The target here is an Hpt domain protein from Bacteria, a helical domain of the kind that passes phosphoryl groups along signalling relays. The site to be covered is chemically mixed: greasy side chains sit among acids, bases, small polar residues and exposed glycine backbone. A binder has to bury the oily parts without stranding the charged and polar ones, and it has to do so with few residues. Every structure and outcome below is computed, each effect coming from a comparison of interface scores given by a structure prediction model; nothing is measured, and real binding remains unknown.

Target sequence: MSEAVVEQIDSSLAELMDRFFSNFAKDLVKMQVVLETRDYENLSRLGHTVKGTGYGYGFRGLGDLGSKLEKAAKDADQKSCQQLINKIEWYLANVHVEFVNE

The starting binder is a minibinder of 68 residues, which meets the target through two helices.

Starting binder sequence: MFEVQRIVTKFLKRKEKAMLAQVKQLRDAGDEDAADDAEQSFDSFKDYIIMLLDEYLAAQKAKKKAAQ

Predicted complex (target, then binder):
């Protein structure tokens, strides 16, 4: 069975989409490094950015994960933060984009 | 090149207008925390898109120069 996650994204963003994924892969690396150094303040700020970016782009699943990461980081919950970073990585590797006109 | 910038800028202006309307509705309802969150979330989103747009435009300019 397909494990595809399909998100509907405004076609205005189509030309930026490859750069979105490339830059977000770098953000994932940053999230992992920040967690490993136990910098929960910065990790919470990264989670907030993921939430806003995810929802703003129309990546609803990413927005939900970013929201949870922000909260887990505020609690300094290392286990939850690690699980959420792993879920964000999986999401980006498995999401399919469907462009729509608004 | 300029077309992508125009399209993305128009999109951002549309989304900002929608965000401001949402923020007003939330503040009118007394939900100041949700209103602040919506503003901060939009600011993060806008900054990220502008960064991507700037990188896209810089790459297009470098590609054009290299082809000369």
């Amino acid at each position: 069975m397909s494990e595809a996650v399909v998100e509907q994204i405004d076609s205005s963003l189509a030309e930026l989409m490859d750069r979105f994924f490339s830059n977000f892969a770098k953000d994932l690396v940053k999230m992992q490094v920040v967690l490993e150094t136990r910098d929960y303040e910065n990790l919470s700020r990264l989670g907030h950015t993921v939430k806003g970016t995810g929802y703003g782009y129309g990546f609803r699943g990413l927005g939900d994960l970013g929201s949870k990461l922000e909260k887990a980081a505020k609690d300094a919950d290392q286990k939850s933060c690690q699980q959420l970073i792993n879920k964000i990585e999986w999401y980006l590797a498995n999401v399919h984009v469907e462009f729509v006109n608004e | 090149m300029f077309e992508v910038q125009r399209i993305v800028t128009k999109f951002l202006k549309r989304k900002e207008k929608a965000m401001l309307a949402q923020v007003k509705q939330l503040r009118d309802a007394g939900d100041e925390d949700a209103a602040d969150d919506a503003e901060q979330s939009f600011d993060s989103f806008k900054d990220y898109i502008i960064m991507l747009l700037d990188e896209y435009l810089a790459a297009q300019k470098a590609k054009k120069k290299a082809a000369q």

In the starting model, the binder's helix 1 lays Val4, Ile7, Val8 and Phe11 along the target's Asp10, Ser12, Leu13, Glu15 and Leu16, and its Arg14 forms a salt bridge with the target's Asp10. Helix 2 brings Asp37 to the target's Lys51, Phe45 to Thr53, Gly56 and Tyr57, and Ile49 to Tyr57. Further along, Tyr48, Leu52, Met51 and Glu55 gather around the target's Arg19, Phe20, Asn23 and Asp27, while Tyr56 rests on Leu16. This is the first current lead.

The first round tests Ser44Asp, on helix 2 of the binder. It performs on par with the current lead in silico, and the lead stays. Ser44 only grazes the target's His48, Thr49 and Thr53, and Asp44 does no more. Meanwhile the binder's Asp37 comes close to the target's Glu70, a pairing of like charges. An edge position with such light contact probably has little leverage on the modelled interface.

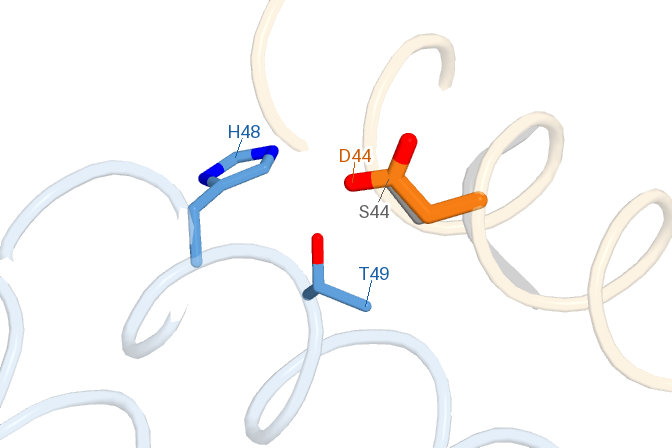
Close-up of Ser44Asp, with the old side chain in gray, the new one in orange and the target's His48 and Thr49 in blue. These views use one predicted model apiece and draw its polar contacts as dashes; the text follows the consensus of the predictions, so the two can differ.

Next comes the substitution Gln40Leu, also on helix 2. The modelled interface neither improves nor deteriorates noticeably, so the lead is kept. Gln40 skims the target's His48, and Leu40 skims it in the same way. Trading a polar side chain for an oily one likely matters little where so little is buried against the target.

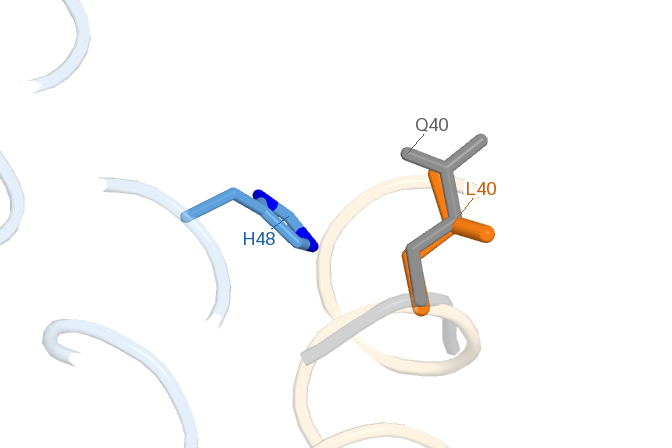
Close-up of Gln40Leu beside the target's His48.

The following round moves to helix 1 with Ile7Leu. Its predicted standing is about level with the lead, which does not change. Both side chains rest against the target's Ser12. Leucine and isoleucine are equally oily and equal in size, which plausibly explains the tie.

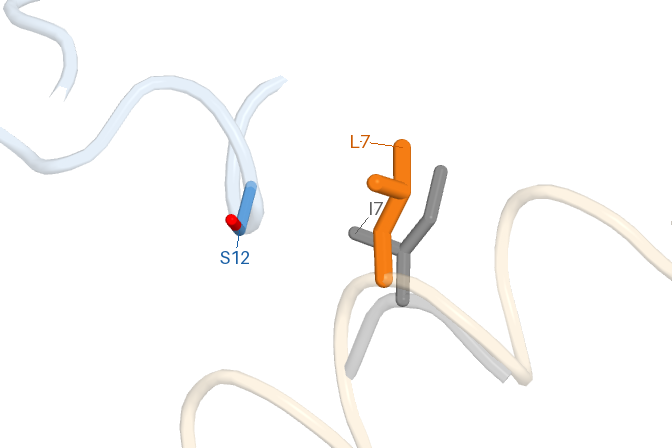
Close-up of Ile7Leu next to the target's Ser12.

Leu52Phe changes a central contact on helix 2. It underperforms in silico by a wide margin, and the lead is retained. Leu52 touches the target's Arg19, Phe20, Asn23 and Tyr57; with Phe52, the model no longer settles on a placement it trusts, so there are no new contacts to read. The larger aromatic ring may simply be too bulky for this crowded spot.

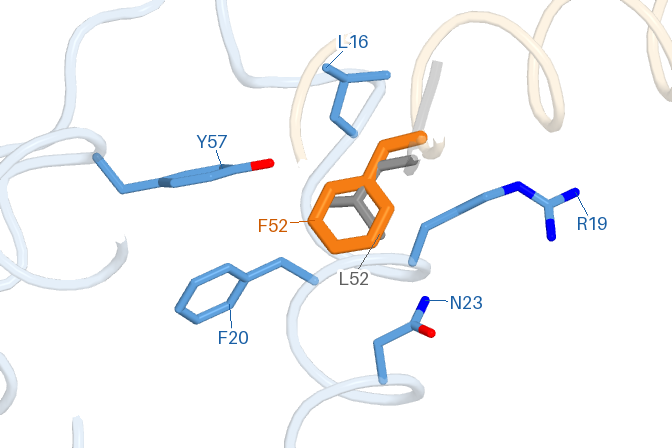
Close-up of Leu52Phe, with the target's Leu16, Arg19, Phe20, Asn23 and Tyr57 drawn.

In the next round, Ile49Ala trims a helix 2 side chain. The modelled interface deteriorates, and the design is set aside. Ile49 lies against the target's Tyr57. Ala49 still touches that tyrosine and its backbone hydrogen-bonds to it, while the binder's Gln40 picks up contact with His48 and Phe45 loses Thr53. The likeliest cost is oily surface: alanine has much less of it to offer Tyr57.

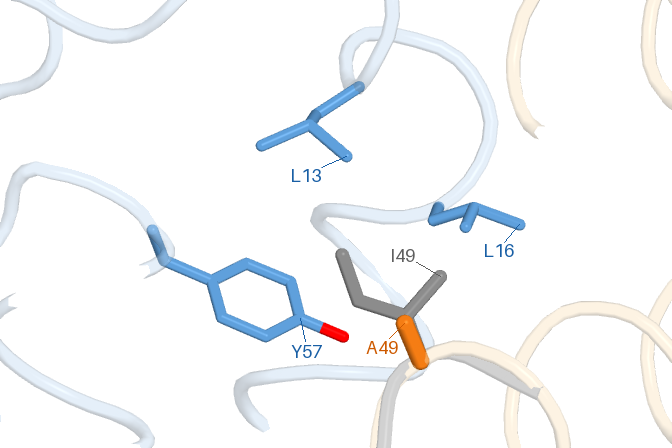
Close-up of Ile49Ala, with the target's Leu13, Leu16 and Tyr57.

Phe11Leu, on helix 1, replaces an aromatic ring with a smaller aliphatic side chain. It falls far behind the lead in silico and is not carried forward. Phe11 sits over the target's Asp10, Ser12 and Leu13; Leu11 leaves the model without a trustworthy placement. The loss suggests that this position relies on the breadth of an aromatic ring, which leucine cannot supply.

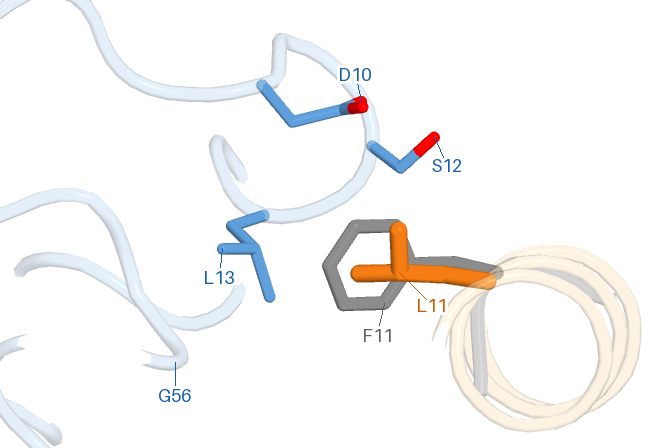
Close-up of Phe11Leu, with the target's Asp10, Ser12, Leu13 and Gly56.

Leu53Gln introduces a polar side chain on helix 2. The modelled interface deteriorates severely, and the lead remains in place. This is puzzling from the contacts alone, since Leu53 merely brushes the target's Leu16, yet with Gln53 the predicted placement loses its confidence. Perhaps the leucine's oily character serves the binder's own packing, but the listed contacts cannot show that.

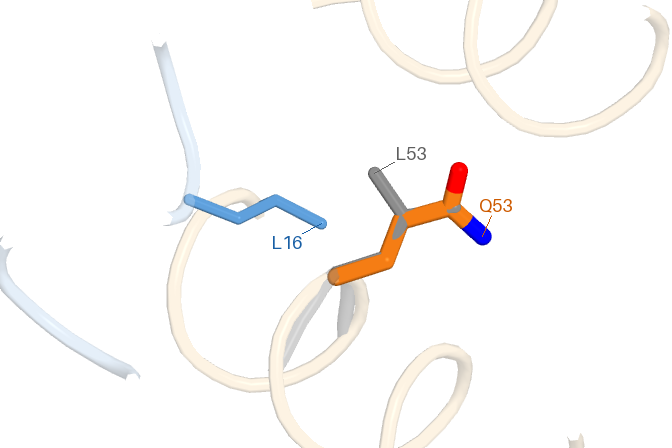
Close-up of Leu53Gln near the target's Leu16.

Ser41His puts a larger side chain on helix 2. It underperforms the current lead in silico, so Ser41 is kept. The serine lightly touches the target's His48, Lys51 and Gly52, whereas His41 rests more firmly on Lys51. Elsewhere, the binder's Tyr48 loses its hydrogen bond to the backbone of Phe24, and Met51 loses Asn23. The added bulk may shift the helix enough to cost more than the new contact brings.

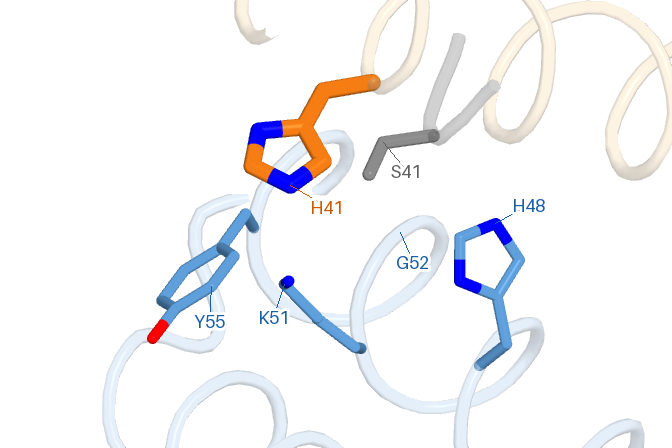
Close-up of Ser41His, with the target's His48, Lys51, Gly52 and Tyr55.

The next substitution, Phe11Trp, returns to helix 1 with a bigger aromatic. It too underperforms, though less drastically than the leucine did, and the lead holds. Trp11 keeps the contacts with the target's Asp10, Ser12 and Leu13 and adds a hydrogen bond to Asp10. An extra polar contact is evidently not enough here; the larger ring system may fit less comfortably than phenylalanine.

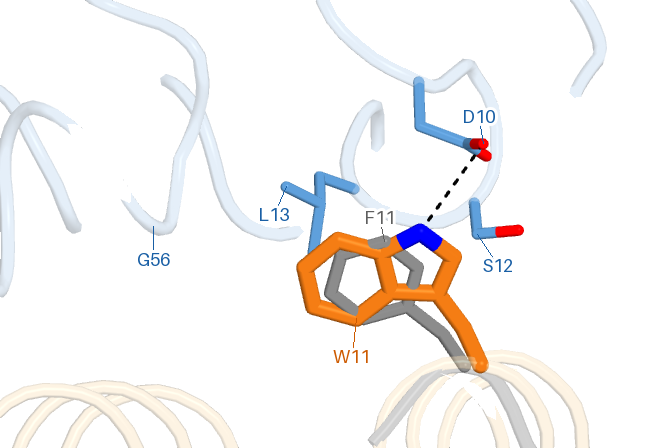
Close-up of Phe11Trp, with the target's Asp10, Ser12, Leu13 and Gly56.

Ile7Val shortens the helix 1 side chain that leucine replaced earlier. The prediction barely moves, and the lead stands. Val7 still rests against the target's Ser12, although the binder's Leu52 loses its contact with Tyr57. As with leucine, one modest oily side chain appears to stand in for another at this position.

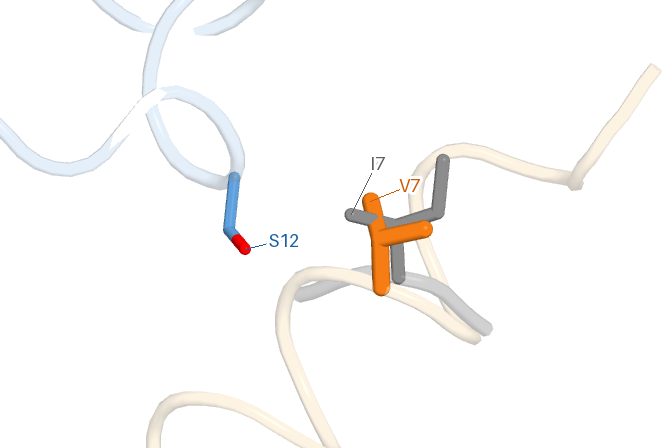
Close-up of Ile7Val beside the target's Ser12.

Leu53Lys now places a positive charge at the helix 2 position where glutamine was tried. It fares far worse than the lead in silico, and Leu53 is retained. Again a light touch on the target's Leu16 gives way to a model with no dependable placement. Glutamine and lysine share polarity rather than charge, so the need here seems to be for an oily side chain, for reasons the contacts do not reveal.

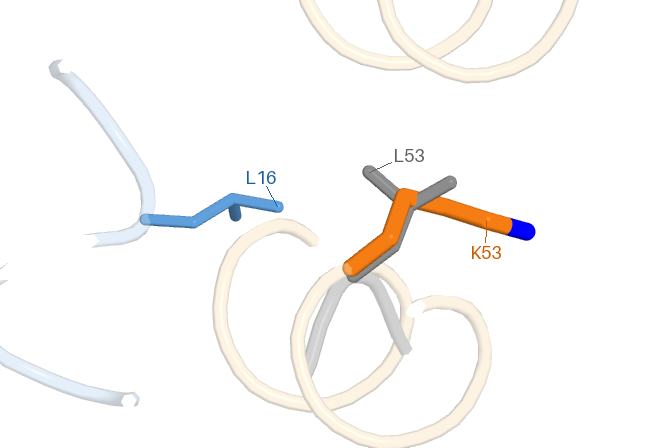
Close-up of Leu53Lys near the target's Leu16.

Leu52Asp puts a short acid at the centre of helix 2. It strongly outperforms the lead in silico and becomes the new current lead. Leu52 had offered only oily contact to the target's Arg19, Phe20, Asn23 and Tyr57. Asp52 stays against Arg19 and hydrogen-bonds to Asn23 and Tyr57. Ser41 also gains a backbone hydrogen bond to His48, and Tyr48 one from its side chain to the backbone of Asn23, while Asp37 again nears the like-charged Glu70. A small, negative side chain probably suits this neighbourhood because it can satisfy polar partners beside a positive arginine, something neither leucine nor phenylalanine can do.

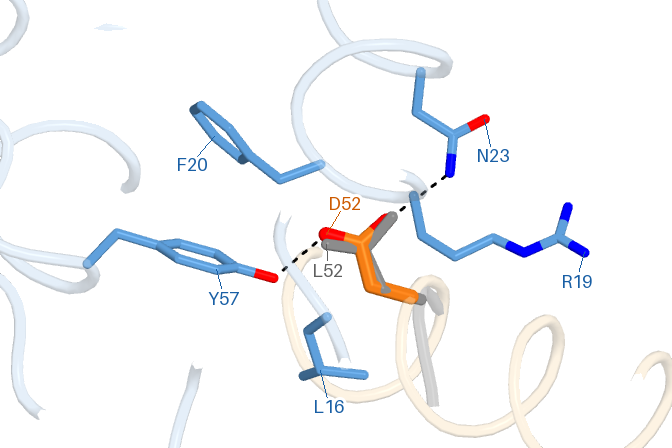
Close-up of Leu52Asp, with the target's Leu16, Arg19, Phe20, Asn23 and Tyr57.

Ser44Asp is now repeated on the lead that carries Asp52. The result is once more a near tie, and Ser44 stays. This time Asp44 does find partners, hydrogen-bonding to the target's His48 and resting on Thr49, and Asp37 also hydrogen-bonds to His48. Against that, Ser41 loses its backbone hydrogen bond to His48 and Phe45 loses Thr53. The gains and losses around this edge plausibly cancel.

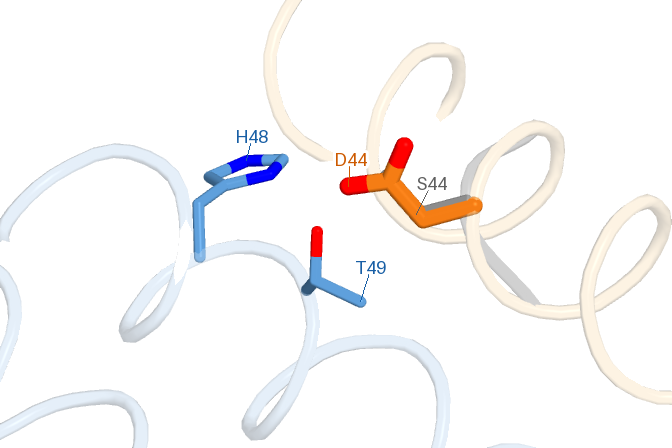
Close-up of Ser44Asp on the lead with Asp52, showing the target's His48 and Thr49.

Phe11Tyr, on helix 1, keeps the ring and adds a hydroxyl. The modelled interface improves, and this design becomes the current lead, now carrying Leu52Asp + Phe11Tyr. Tyr11 holds on to the target's Asp10, Ser12 and Leu13, and its side chain gains a hydrogen bond to the backbone of Gly56; the binder's Phe45 lets go of Thr53. The inference is that tyrosine preserves the aromatic contact that leucine lacks, avoids the larger bulk of tryptophan, and adds a useful polar group.

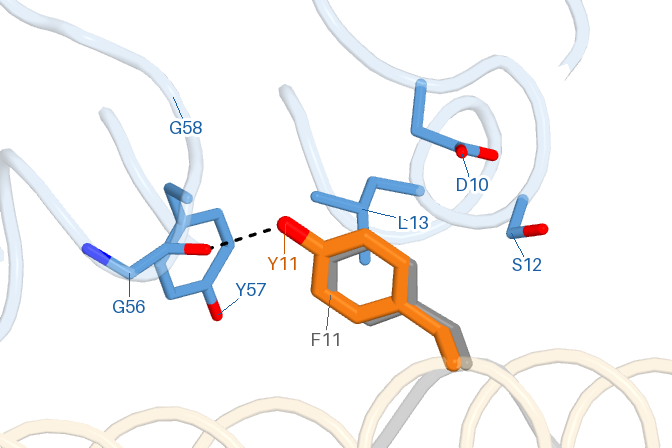
Close-up of Phe11Tyr, with the target's Asp10, Ser12, Leu13, Gly56, Tyr57 and Gly58.

Tyr48Gln removes an aromatic from the middle of helix 2. Surprisingly for such a well-connected residue, it scores about level with the lead, which is unchanged. Tyr48 touches the target's Phe20, Asn23, Asp27, Thr49 and Thr53, and hydrogen-bonds to Asp27 and to the backbone of Phe24; Gln48 keeps only Thr53. The binder's Arg14 gains a salt bridge with Glu102, which may offset part of the loss, but the contacts do not fully explain the tie.

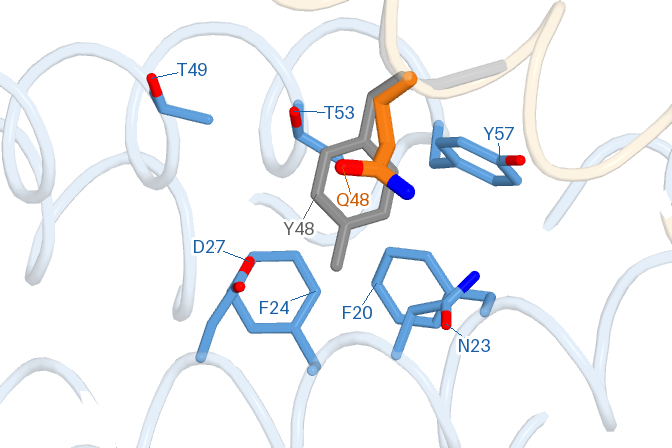
Close-up of Tyr48Gln, with the target's Phe20, Asn23, Phe24, Asp27, Thr49, Thr53 and Tyr57.

Ser44Asp is tried again, now with both Asp52 and Tyr11 present. In silico it is still no better and no worse in any meaningful way, and the lead persists. Asp44 hydrogen-bonds to the target's His48 and Thr49, and Asp37 and Ser41 reach His48 as well. In exchange, Gln40 loses its backbone hydrogen bond to His48, Tyr48 loses Thr49, and Glu55 loses Arg19. As before, new polar contacts at the edge seem to be paid for nearby.

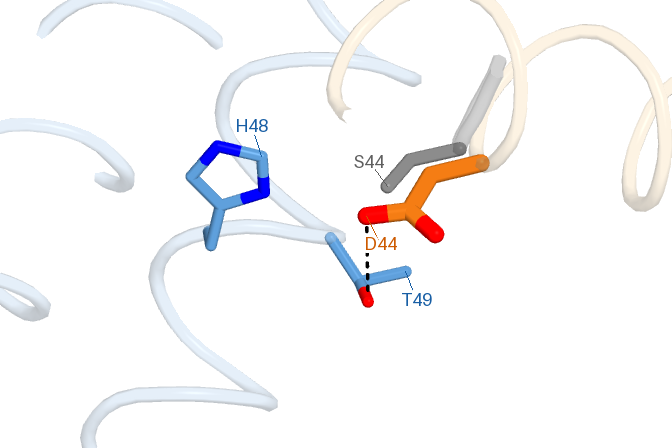
Close-up of Ser44Asp on the lead with Asp52 and Tyr11, showing the target's His48 and Thr49.

Tyr48Asp tests an acid where glutamine was tried. The modelled interface deteriorates drastically, and Tyr48 remains. The tyrosine's many contacts vanish along with any confident placement. Glutamine is neutral and was tolerated; aspartate is negative and would sit near the target's Asp27, so charge repulsion is a plausible cause.

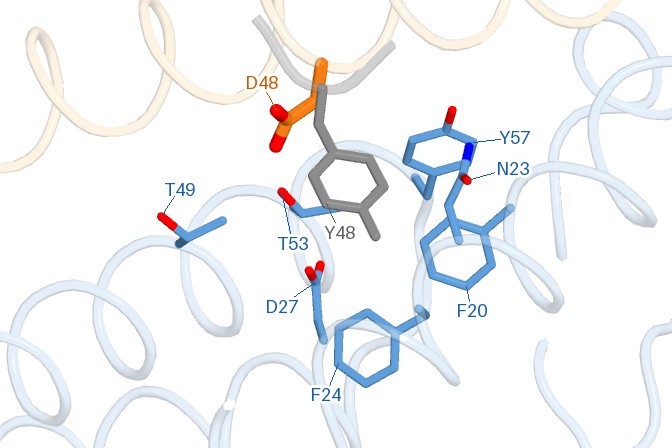
Close-up of Tyr48Asp, the variant laid onto the earlier design's pose, with the target's Phe20, Asn23, Phe24, Asp27, Thr49, Thr53 and Tyr57.

Val8His swaps a small oily side chain on helix 1 for a polar ring. It underperforms by a large margin in silico, and the lead is kept. His8 still touches the target's Leu16 and even hydrogen-bonds to Tyr57. Around it, however, Val4 leaves Glu15, Ile7 and Tyr11 leave Ser12, and the binder's Glu3 nears the like-charged Glu15. A bulkier, more polar side chain appears to suit the place beside Leu16 poorly and to disturb its neighbours.

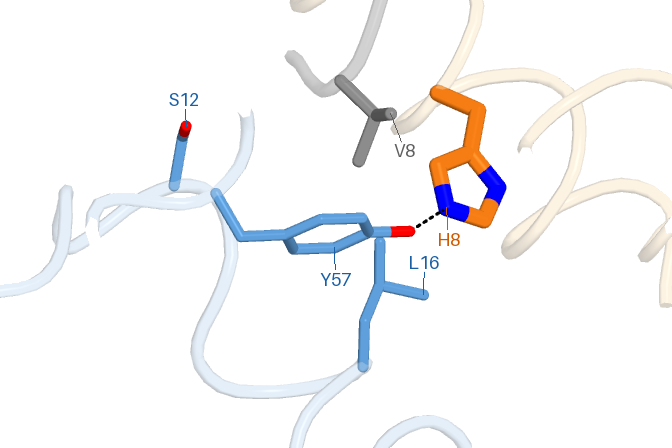
Close-up of Val8His, with the target's Ser12, Leu16 and Tyr57.

Ile7Leu is repeated on the lead with Asp52 and Tyr11. The prediction is again essentially unchanged, and Ile7 stays. Leu7 keeps its contact with the target's Ser12, while Asp52 gains Leu16 but loses its hydrogen bond to Asn23, Tyr11 loses Ser12 and Tyr48 loses Thr49. The similar oily character of the two side chains fits the small effect, even though the surroundings shift.

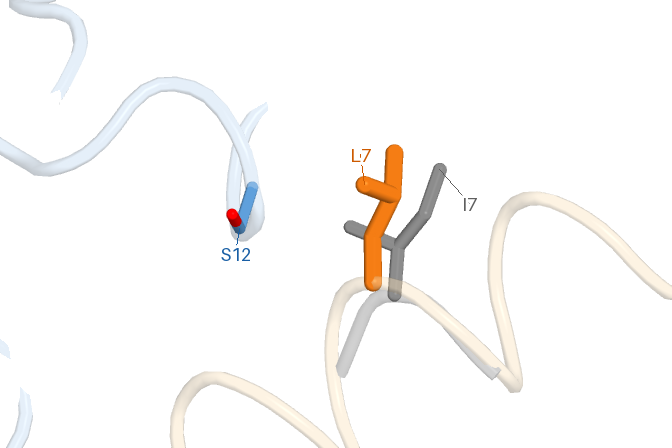
Close-up of Ile7Leu on the lead with Asp52 and Tyr11, beside the target's Ser12.

The best design overall is therefore the starting binder with Leu52Asp + Phe11Tyr, predicted to be far better than the start, with a confidently modelled interface.

Final binder sequence: MFEVQRIVTKYLKRKEKAMLAQVKQLRDAGDEDAADDAEQSFDSFKDYIIMDLDEYLAAQKAKKKAAQ

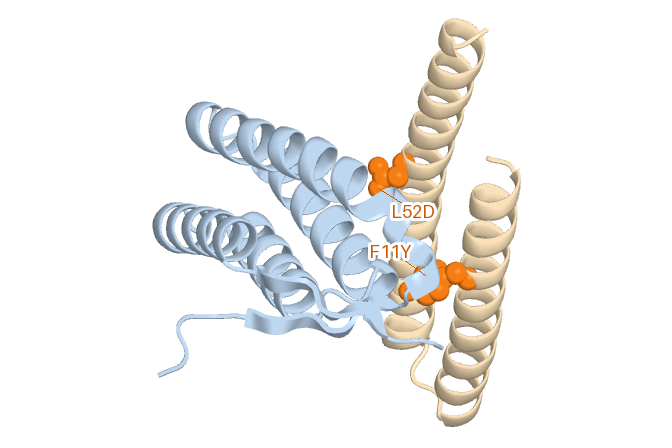
The whole final complex, with the target in pale blue, the binder in pale orange and the side chains that differ from the start as orange spheres.

Taken together, the predictions favor a binder that matches this target's mixed surface residue by residue. At position 52, facing the target's Arg19, Asn23 and Tyr57, they favor a short acid that can hydrogen-bond; leucine does less well, and bulky phenylalanine is best avoided. At position 11, over Asp10, Ser12 and Leu13, they favor a single aromatic ring, with tyrosine's reach to the Gly56 backbone a likely bonus; leucine gives too little and tryptophan probably too much. Position 8 is best kept small and oily against Leu16, and position 49 wants more oily bulk than alanine gives to Tyr57.

Position 7 accepts isoleucine, leucine or valine beside Ser12. Position 48 tolerates tyrosine or neutral glutamine, but a negative charge near Asp27 is to be avoided. Position 53 should stay leucine rather than turn polar, though its contacts leave the reason open. Around His48, position 41 favors serine over histidine, while changes at 40 and 44 make little predicted difference, even when new hydrogen bonds appear. The salt bridges from the binder's Arg14 to Asp10 and from its Asp37 to Lys51 look sensible by charge and persist in the final model, but neither residue was varied, so their worth is untested. The broader lesson is that a new contact counts only if its neighbours keep theirs.